# Mutating a nanobody against a Rhodococcus EVE domain protein

The target is an EVE domain-containing protein from Rhodococcus sp. SBT000017. Its site combines a hydrophobic patch, several acidic side chains and the tail of the chain shown.

Target sequence: MIKCNPHKTDLAPMVASVKAHEHWCVADNYRTRLMVPGQPVLFWVSSHPRRGIWGAGTLTGTPVPGPQWKVASDIVLFDEPILASGIQSIAALSALEVFRSPQQSNPSWVDASAWAVIRQLLPSMM

Starting nanobody: DVQLQASGGGSVQAGGSLRLSCVASQNISEFFAMGWYRQVPGSQRERVALITNRRTNYAGSVEGRFTISRDNAKNSIYLQMNNLKPEDSAVYYCRAQSFTDYWGQGTQVTVSS

Modelled complex:
């Protein structure tokens, strides 16, 4: 997951364009070093009344080293977020890193079994 | 693997209209979003229009002139392009977005002054 704190990054431009920002700060760790183009990514909004998954997409590059490491992504925002309260009520998802370690730097991990469950919650063009 | 077939491009005089079509090889209801992008040689591909389940979004340069629509029964999206200008000349690509990113081959639009 790529996490956005609305107290640090304005949501309004992203909502208006139906797209998250292209570049996000990531920590220099082994999780970041596993990021490759084409990987699925979930967009998590923290510290918000509608906290949860607001969008999804793919990574478009490898992480770029610098004073703050960054990664590129192409994320579309959903019409409605999937609320954290609904996600946390599902036993298979209650131990996600976004719940266990809410202050953890980007990225947050989602294991294969949790991913399979999350995929079933995602909205589509009906 | 998903295939996207874009069509409906061509040559038209300024002020004219064209309608682009993009047919997907699977139900478009399975994507998060679909859209139209365009590219002129030597430039980056730019988003022209996006459609989700309930929302549409347009580039400012085409707003009020272009309309994106969909027909789930035909697995298709469309771009109605009205009041075309020479600066609208480009290759137009359709895109389907899920956890895999799918692109059509493109269709050329040429607007003569």
């Amino acid at each position: 997951m790529i996490k956005c704190n609305p107290h640090k990054t304005d949501l309004a431009p992203m909502v208006a364009s139906v797209k998250a920002h292209e570049h996000w700060c990531v920590a220099d760790n082994y999780r970041t070093r596993l990021m490759v183009p084409g990987q699925p990514v979930l967009f998590w909004v923290s510290s918000h009344p509608r906290r949860g998954i607001w969008g999804a997409g793919t990574l478009t590059g490898t992480p770029v080293p610098g004073p703050q490491w960054k990664v590129a992504s192409d994320i579309v925002l959903f019409d409605e977020p999937i609320l954290a309260s609904g996600i946390q009520s599902i036993a298979a998802l209650s131990a996600l890193e976004v719940f266990r370690s809410p202050q953890q730097s980007n990225p947050s991990w989602v294991d294969a079994s949790a991913w399979a469950v999350i995929r079933q919650l995602l909205p589509s063009m009906m | 693997d998903v295939q996207l077939q874009a069509s409906g491009g061509g040559s038209v005089q300024a002020g004219g209209s064209l309608r682009l079509s993009c047919v997907a090889s699977q139900n478009i209801s399975e994507f998060f979003a679909m859209g139209w992008y365009r590219q002129v040689p030597g430039s980056q591909r730019e988003r022209v229009a996006l459609i989700t389940n309930r929302r549409t979004n347009y580039a400012g340069s085409v707003e009020g002139r272009f309309t994106i629509s969909r027909d789930n029964a035909k697995n298709s999206i469309y771009l109605q392009m009205n009041n075309l200008k020479p600066e609208d000349s480009a290759v137009y690509y359709c895109r389907a977005q899920s956890f895999t990113d799918y692109w059509g081959q493109g269709t050329q639009v040429t607007v003569s002054s």

Numbering is sequential along each chain and follows no antibody scheme. At the start, the binder's CDR1 lies against target Val76 and the tail around Met125, CDR2 meets target Val18 and Asp79, and CDR3 reaches target Asp74 and Trp115.

All structures and binding outcomes here are computed predictions, not measurements. Each design mutates the baseline, meaning the best binder so far, and is compared with it.

## 1. Positions 33 and 101

What happens on changing alanine 33 to glycine and aspartate 101 to serine?

Result: Predicted affinity falls, so the starting nanobody remains the baseline. Ser101 removes a negative charge near target Asp74, but Gly33 lacks the methyl group that rested on target Val76. Binder Arg54 also loses its salt bridge to target Asp79. These losses may outweigh any relief of repulsion.

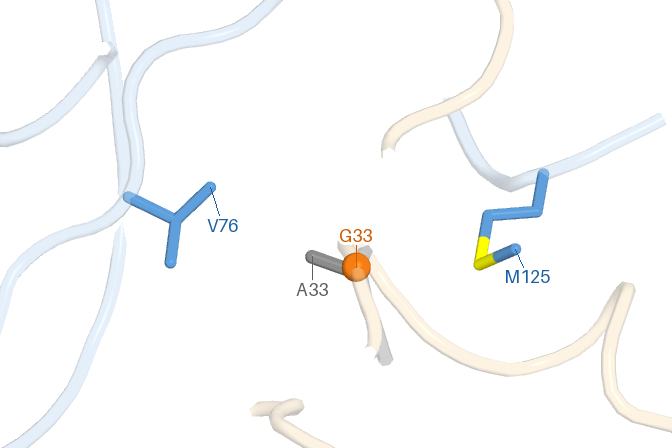
Alanine 33 to glycine, with the old side chain in gray, the new residue in orange, and target Val76 and Met125 in blue. Dashes in these pictures mark polar contacts in a single prediction; the text counts only contacts that most of the models share.

## 2. Position 51

How does isoleucine 51 to phenylalanine fare?

Result: The mutation is computed to be unfavorable and is dropped. Ile51 grazes target Met125, whereas Phe51 has no consistent partner. Binder Phe32 leaves target Val76, and binder Leu50 moves from target Val18 to Lys19, suggesting that the ring disturbs its neighbors.

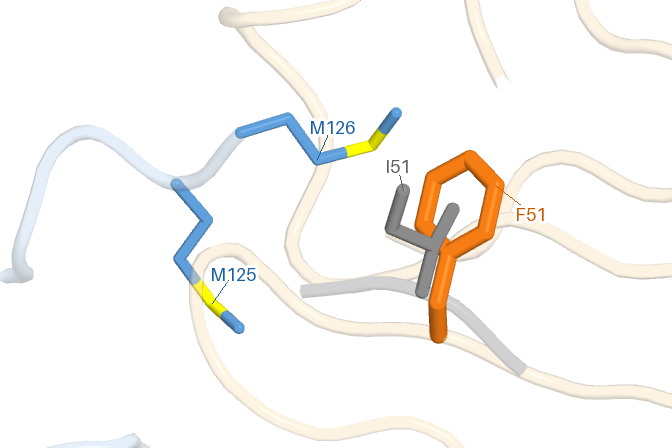
Isoleucine 51 to phenylalanine, with target Met125 and Met126.

## 3. Positions 31 and 101

What comes of phenylalanine 31 to isoleucine with aspartate 101 to tyrosine?

Result: Predicted affinity rises, and this design becomes the baseline. Ile31 keeps the backbone hydrogen bond to target Met125, now packs against that residue, and adds a backbone bond to target Ser124. Tyr101 only brushes target Asp74 but removes the like charge beside it. Binder Glu30 also gains a salt bridge to target Arg119. Either mutation, or both, could be responsible.

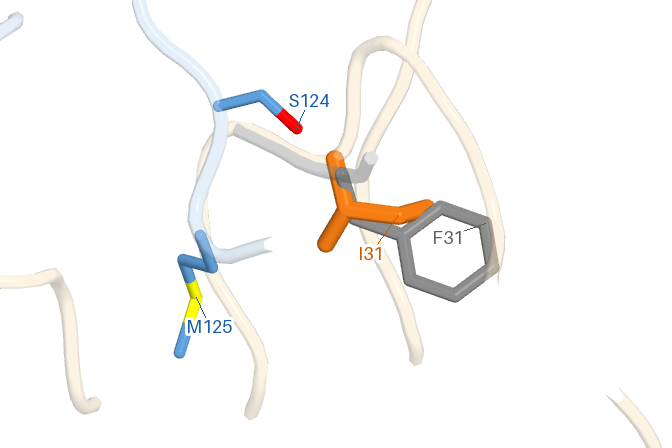
Phenylalanine 31 to isoleucine, with target Ser124 and Met125.

## 4. Positions 29 and 53

What is the effect of serine 29 to leucine plus asparagine 53 to tyrosine?

Result: The pair is computed to be unfavorable, and neither mutation is kept. Residue 29 makes only glancing contact with target Ser124 in either form. Tyr53 still lies against target Met125 but lacks asparagine's hydrogen bond to the target Ser124 backbone. This design cannot separate the two effects.

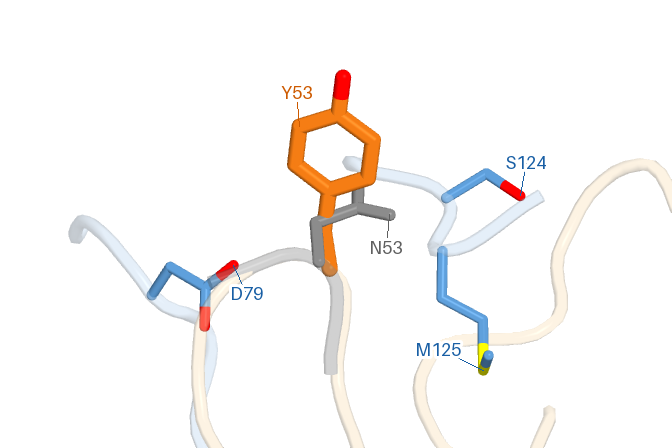
Asparagine 53 to tyrosine, with target Asp79, Ser124 and Met125.

## 5. Positions 50 and 52

How do leucine 50 to phenylalanine and threonine 52 to asparagine perform together?

Result: Predicted affinity falls, leaving the baseline unchanged. Phe50 keeps contact with target Val18 and also reaches Val76. Asn52 preserves the hydrogen bond to target Asp79 and adds one to the target Leu77 backbone. These added contacts do not explain the decline.

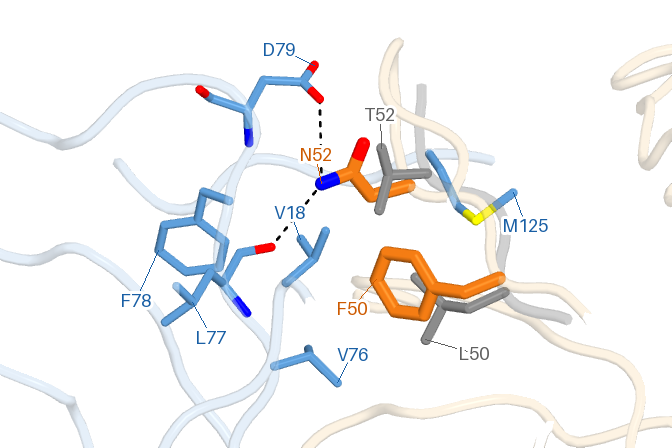
Leucine 50 to phenylalanine and threonine 52 to asparagine, with target Val18, Val76, Leu77 and Asp79.

## 6. Positions 28 and 51

What follows from isoleucine 28 to methionine and isoleucine 51 to tyrosine?

Result: Predicted affinity falls sharply, and both are discarded. Each position only skims the target's tail, before and after. However, binder Asn53 loses its contacts with target Ser124 and Met125, and binder Phe32 again leaves target Val76. As in design 2, a ring at 51 may unsettle nearby residues, although Met28 could contribute.

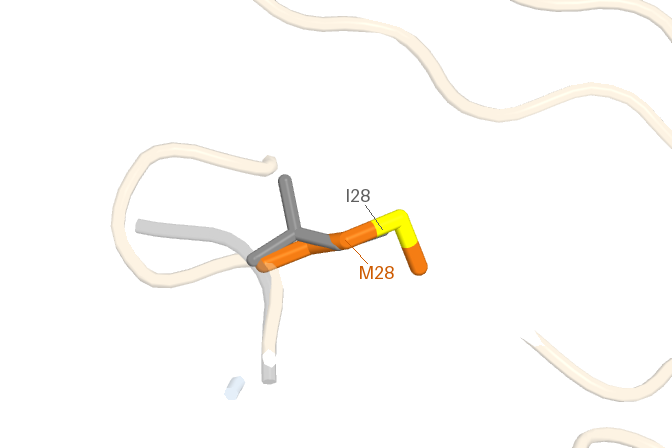
Isoleucine 28 to methionine, with no target residue near enough to draw.

## 7. Position 33

What does alanine 33 to valine do?

Result: This mutation is computed to be favorable and joins the baseline. Like alanine, Val33 rests on target Val76, and its larger hydrophobic side chain probably fills the space better. Binder Thr52 takes over from Leu50 in packing against target Val18. New hydrogen bonds link binder Arg55 to the target Leu77 backbone and binder Gln97 to target Lys19, though some others are lost.

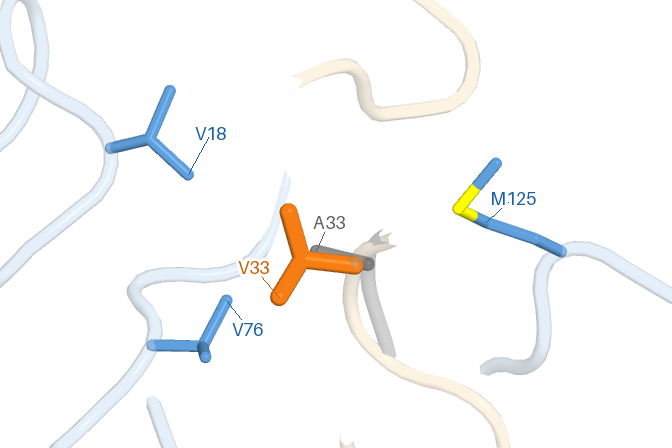
Alanine 33 to valine, with target Val18, Val76 and Met125.

## 8. Positions 33 and 54

What about valine 33 to isoleucine with arginine 54 to tyrosine?

Result: The combination is computed to be strongly unfavorable and is set aside. The binder cannot be placed reliably, so its new contacts are unknown. In the baseline, Val33 meets target Val76, while Arg54 lies along target Asp79 and forms a salt bridge with target Glu80. Crowding at 33 and lost charge pairing at 54 are both plausible causes.

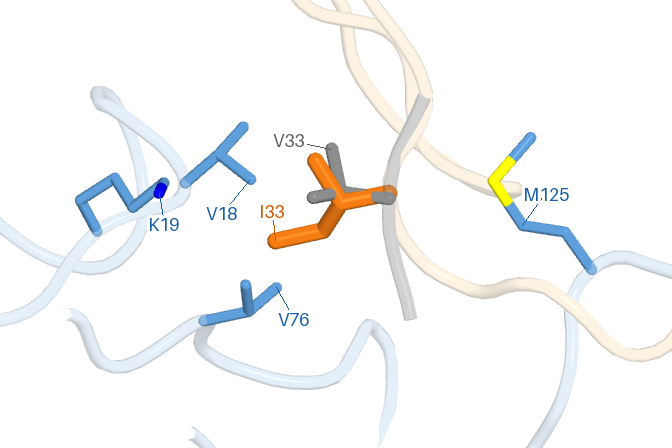
Valine 33 to isoleucine, overlaid on the earlier design's pose, with target Val18, Lys19, Val76 and Met125.

## 9. Positions 57 and 98

How does the binder respond to asparagine 57 to isoleucine and serine 98 to glycine?

Result: Its predicted affinity falls, so the baseline stands. Residue 57 moves from target Ser17 to Val18, which binder Thr52 no longer packs against. Residue 98 stays in marginal contact with target Gly57. Isoleucine may displace a useful contact, or glycine may loosen CDR3.

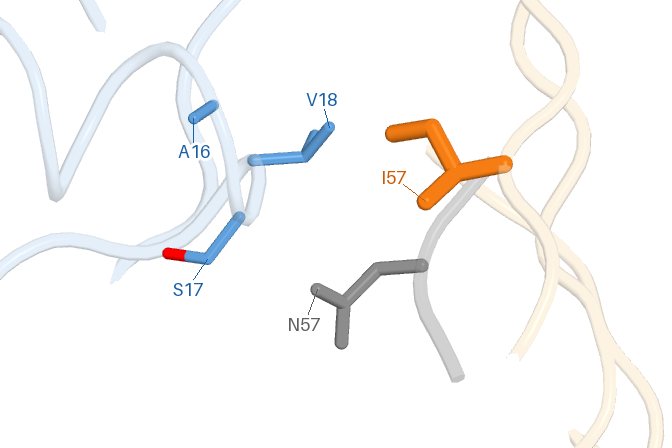
Asparagine 57 to isoleucine, with target Ala16, Ser17 and Val18.

## 10. Position 52

What happens with threonine 52 to serine?

Result: Predicted affinity falls steeply, and threonine stays. Serine retains the hydrogen bond to target Asp79 but lacks threonine's methyl group and loses the packing against target Val18. Binder Ile31 and Arg55 also lose hydrogen bonds to target Ser124 and Val15, respectively. Threonine seems to suit this spot by serving a polar and a hydrophobic neighbor at once.

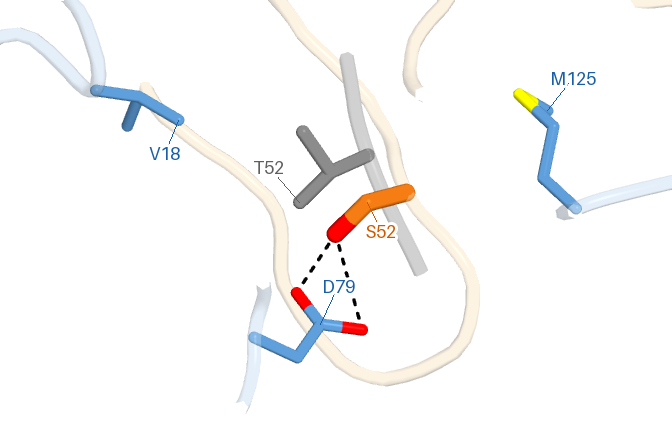
Threonine 52 to serine, with target Val18, Asp79 and Met125.

## 11. Positions 31 and 57

How does isoleucine 31 to tryptophan fare alongside asparagine 57 to isoleucine?

Result: The design is computed to be highly unfavorable and is not kept. Trp31 trades isoleucine's contacts with target Ser124 and Met125 for a backbone bond to target Met126, and binder Met34 comes away from target Met125. Ile57 again replaces binder Thr52 against target Val18. The fall exceeds that of design 9, which shares Ile57, hinting that tryptophan fits the tail poorly.

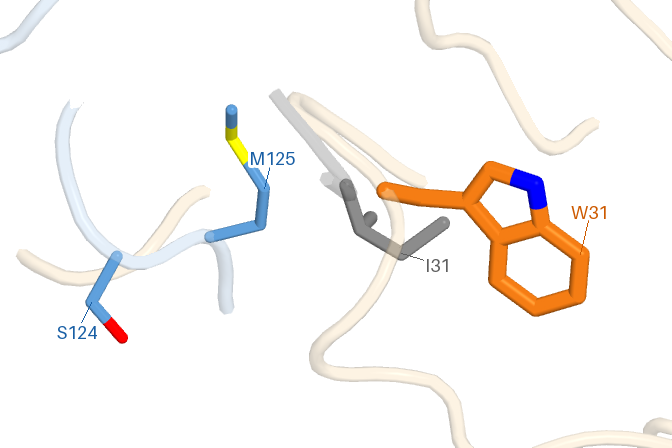
Isoleucine 31 to tryptophan, with target Ser124 and Met125.

## 12. Position 55

What is the effect of arginine 55 to phenylalanine?

Result: Predicted affinity falls a long way, so arginine is retained. Arg55 donates hydrogen bonds to the target backbone at Val15, Leu77 and Phe78, leans on target Val18, and pairs with the charge of target Asp79. A phenyl ring offers neither those donors nor the charge, which probably explains why no dependable bound arrangement emerges.

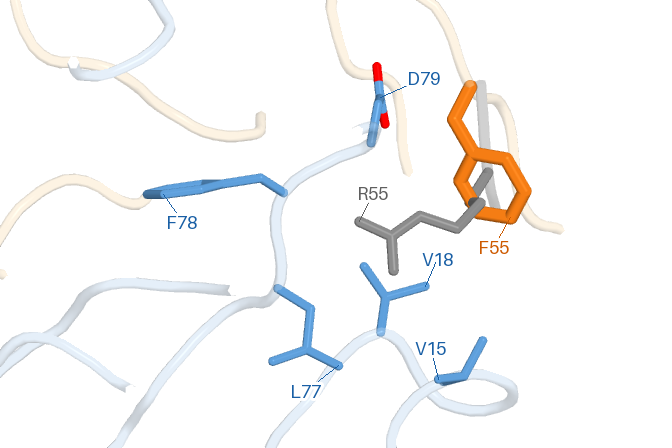
Arginine 55 to phenylalanine, with target Val15, Val18, Leu77, Phe78 and Asp79.

## 13. Position 53

What does asparagine 53 to tyrosine do alone?

Result: It is computed to be unfavorable, and the baseline holds. Both residues bond to target Asp79 through their backbone and pack against target Met125. Binder Arg70, however, loses its packing and hydrogen bond with that methionine, while binder Asn72 gains a bond to it. The larger ring may alter how the tail sits against the framework.

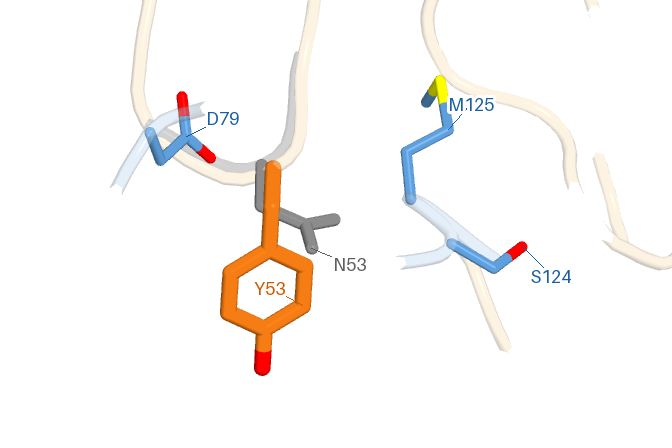
Asparagine 53 to tyrosine, with target Asp79, Ser124 and Met125.

## 14. Positions 31 and 95

What comes of isoleucine 31 to tyrosine with arginine 95 to valine?

Result: Predicted affinity falls sharply, and neither is carried forward. Of isoleucine's contacts, Tyr31 keeps only the backbone bond to target Met125. Val95 removes a like charge near target Lys19 but also the salt bridge to target Asp74. The whole binder shifts, and its Phe32 leaves target Leu122. Either mutation could drive this.

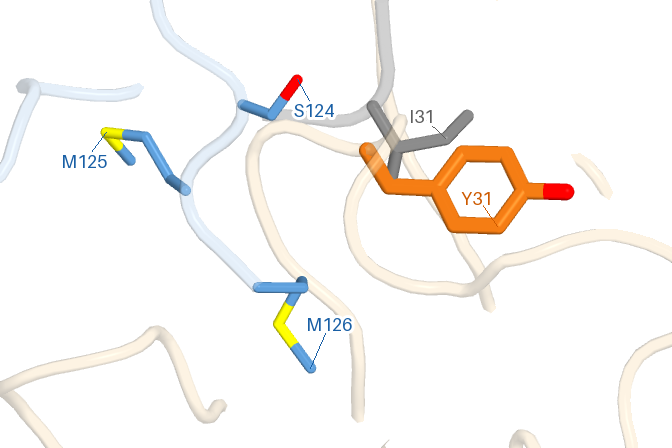
Isoleucine 31 to tyrosine, with target Ser124, Met125 and Met126.

## 15. Positions 53 and 57

How do asparagine 53 to serine and asparagine 57 to serine perform?

Result: Together they are computed to be strongly unfavorable and are dropped. Ser53 keeps its backbone bond to target Asp79 but loses the packing against target Met125. Ser57 stays against target Ser17 and adds a hydrogen bond to its backbone, while binder Thr52 leaves target Val18. The lost packing may matter more than the new bond.

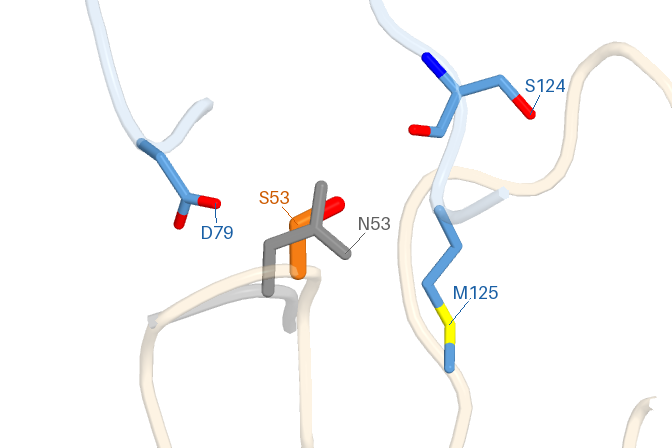
Asparagine 53 to serine, with target Asp79, Ser124 and Met125.

## 16. Positions 28 and 30

What follows from isoleucine 28 to serine and glutamate 30 to arginine?

Result: Predicted affinity rises, and both mutations enter the baseline. Residue 28 has no lasting target contact in either form. Arg30 gives up glutamate's salt bridge to target Arg119, but hydrogen bonds to the target backbone at Arg119, Gln120 and Leu122 and packs against that leucine. Arginine suits the exposed carbonyls at a helix end. The contacts point to Arg30, though Ser28 may share the credit.

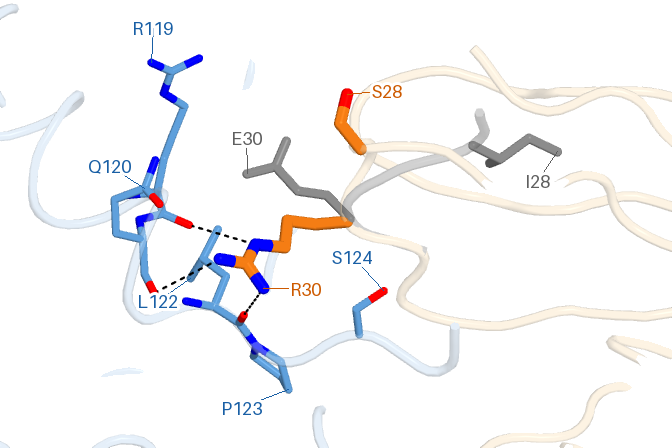
Isoleucine 28 to serine and glutamate 30 to arginine, with target Arg119, Gln120, Leu122, Pro123 and Ser124.

## The resulting nanobody

Design 16 is the best overall, with predicted affinity far above the start and a confidently modelled interface. Its mutated residues are Ser28, Arg30, Ile31, Val33 and Tyr101.

Final sequence: DVQLQASGGGSVQAGGSLRLSCVASQNSSRIFVMGWYRQVPGSQRERVALITNRRTNYAGSVEGRFTISRDNAKNSIYLQMNNLKPEDSAVYYCRAQSFTYYWGQGTQVTVSS

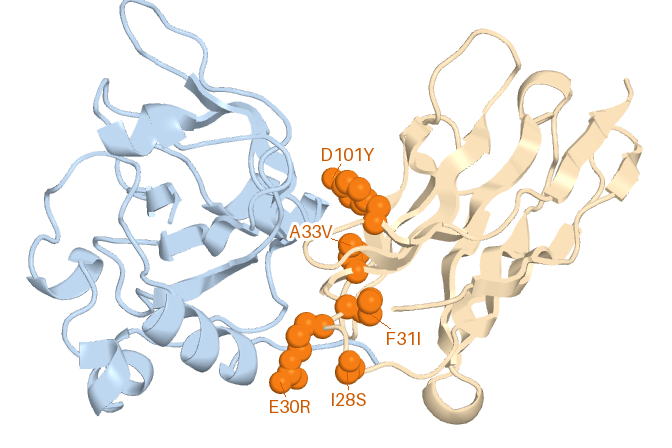
The whole final complex, with the target pale blue, the binder pale orange, and side chains that differ from the start as orange spheres.

## What does this target want from a binder?

In CDR1, the predictions favor compact hydrophobic side chains: Val33 against target Val76, and Ile31 along the target's tail. They also favor Arg30 at the target's helix end and neutral Tyr101 beside target Asp74, although positions 30, 31 and 101 change only alongside other mutations. Binder Phe32 and Phe99 cover the hydrophobic patch around target Ala56 and Leu122, with alternatives untested.

In CDR2, the predictions favor Thr52 and Arg55, each of which bridges hydrophobic Val18 and acidic Asp79 on the target. Mid-sized Asn53 fits against target Met125, and paired mutations give weaker support for keeping binder Arg54, Asn57 and Arg95.

The predictions argue against aromatic rings at binder positions 51, 53 and 55, and probably 31, and against shortening Thr52. Even position 51, which hardly meets the target, appears to matter by supporting the residues that do.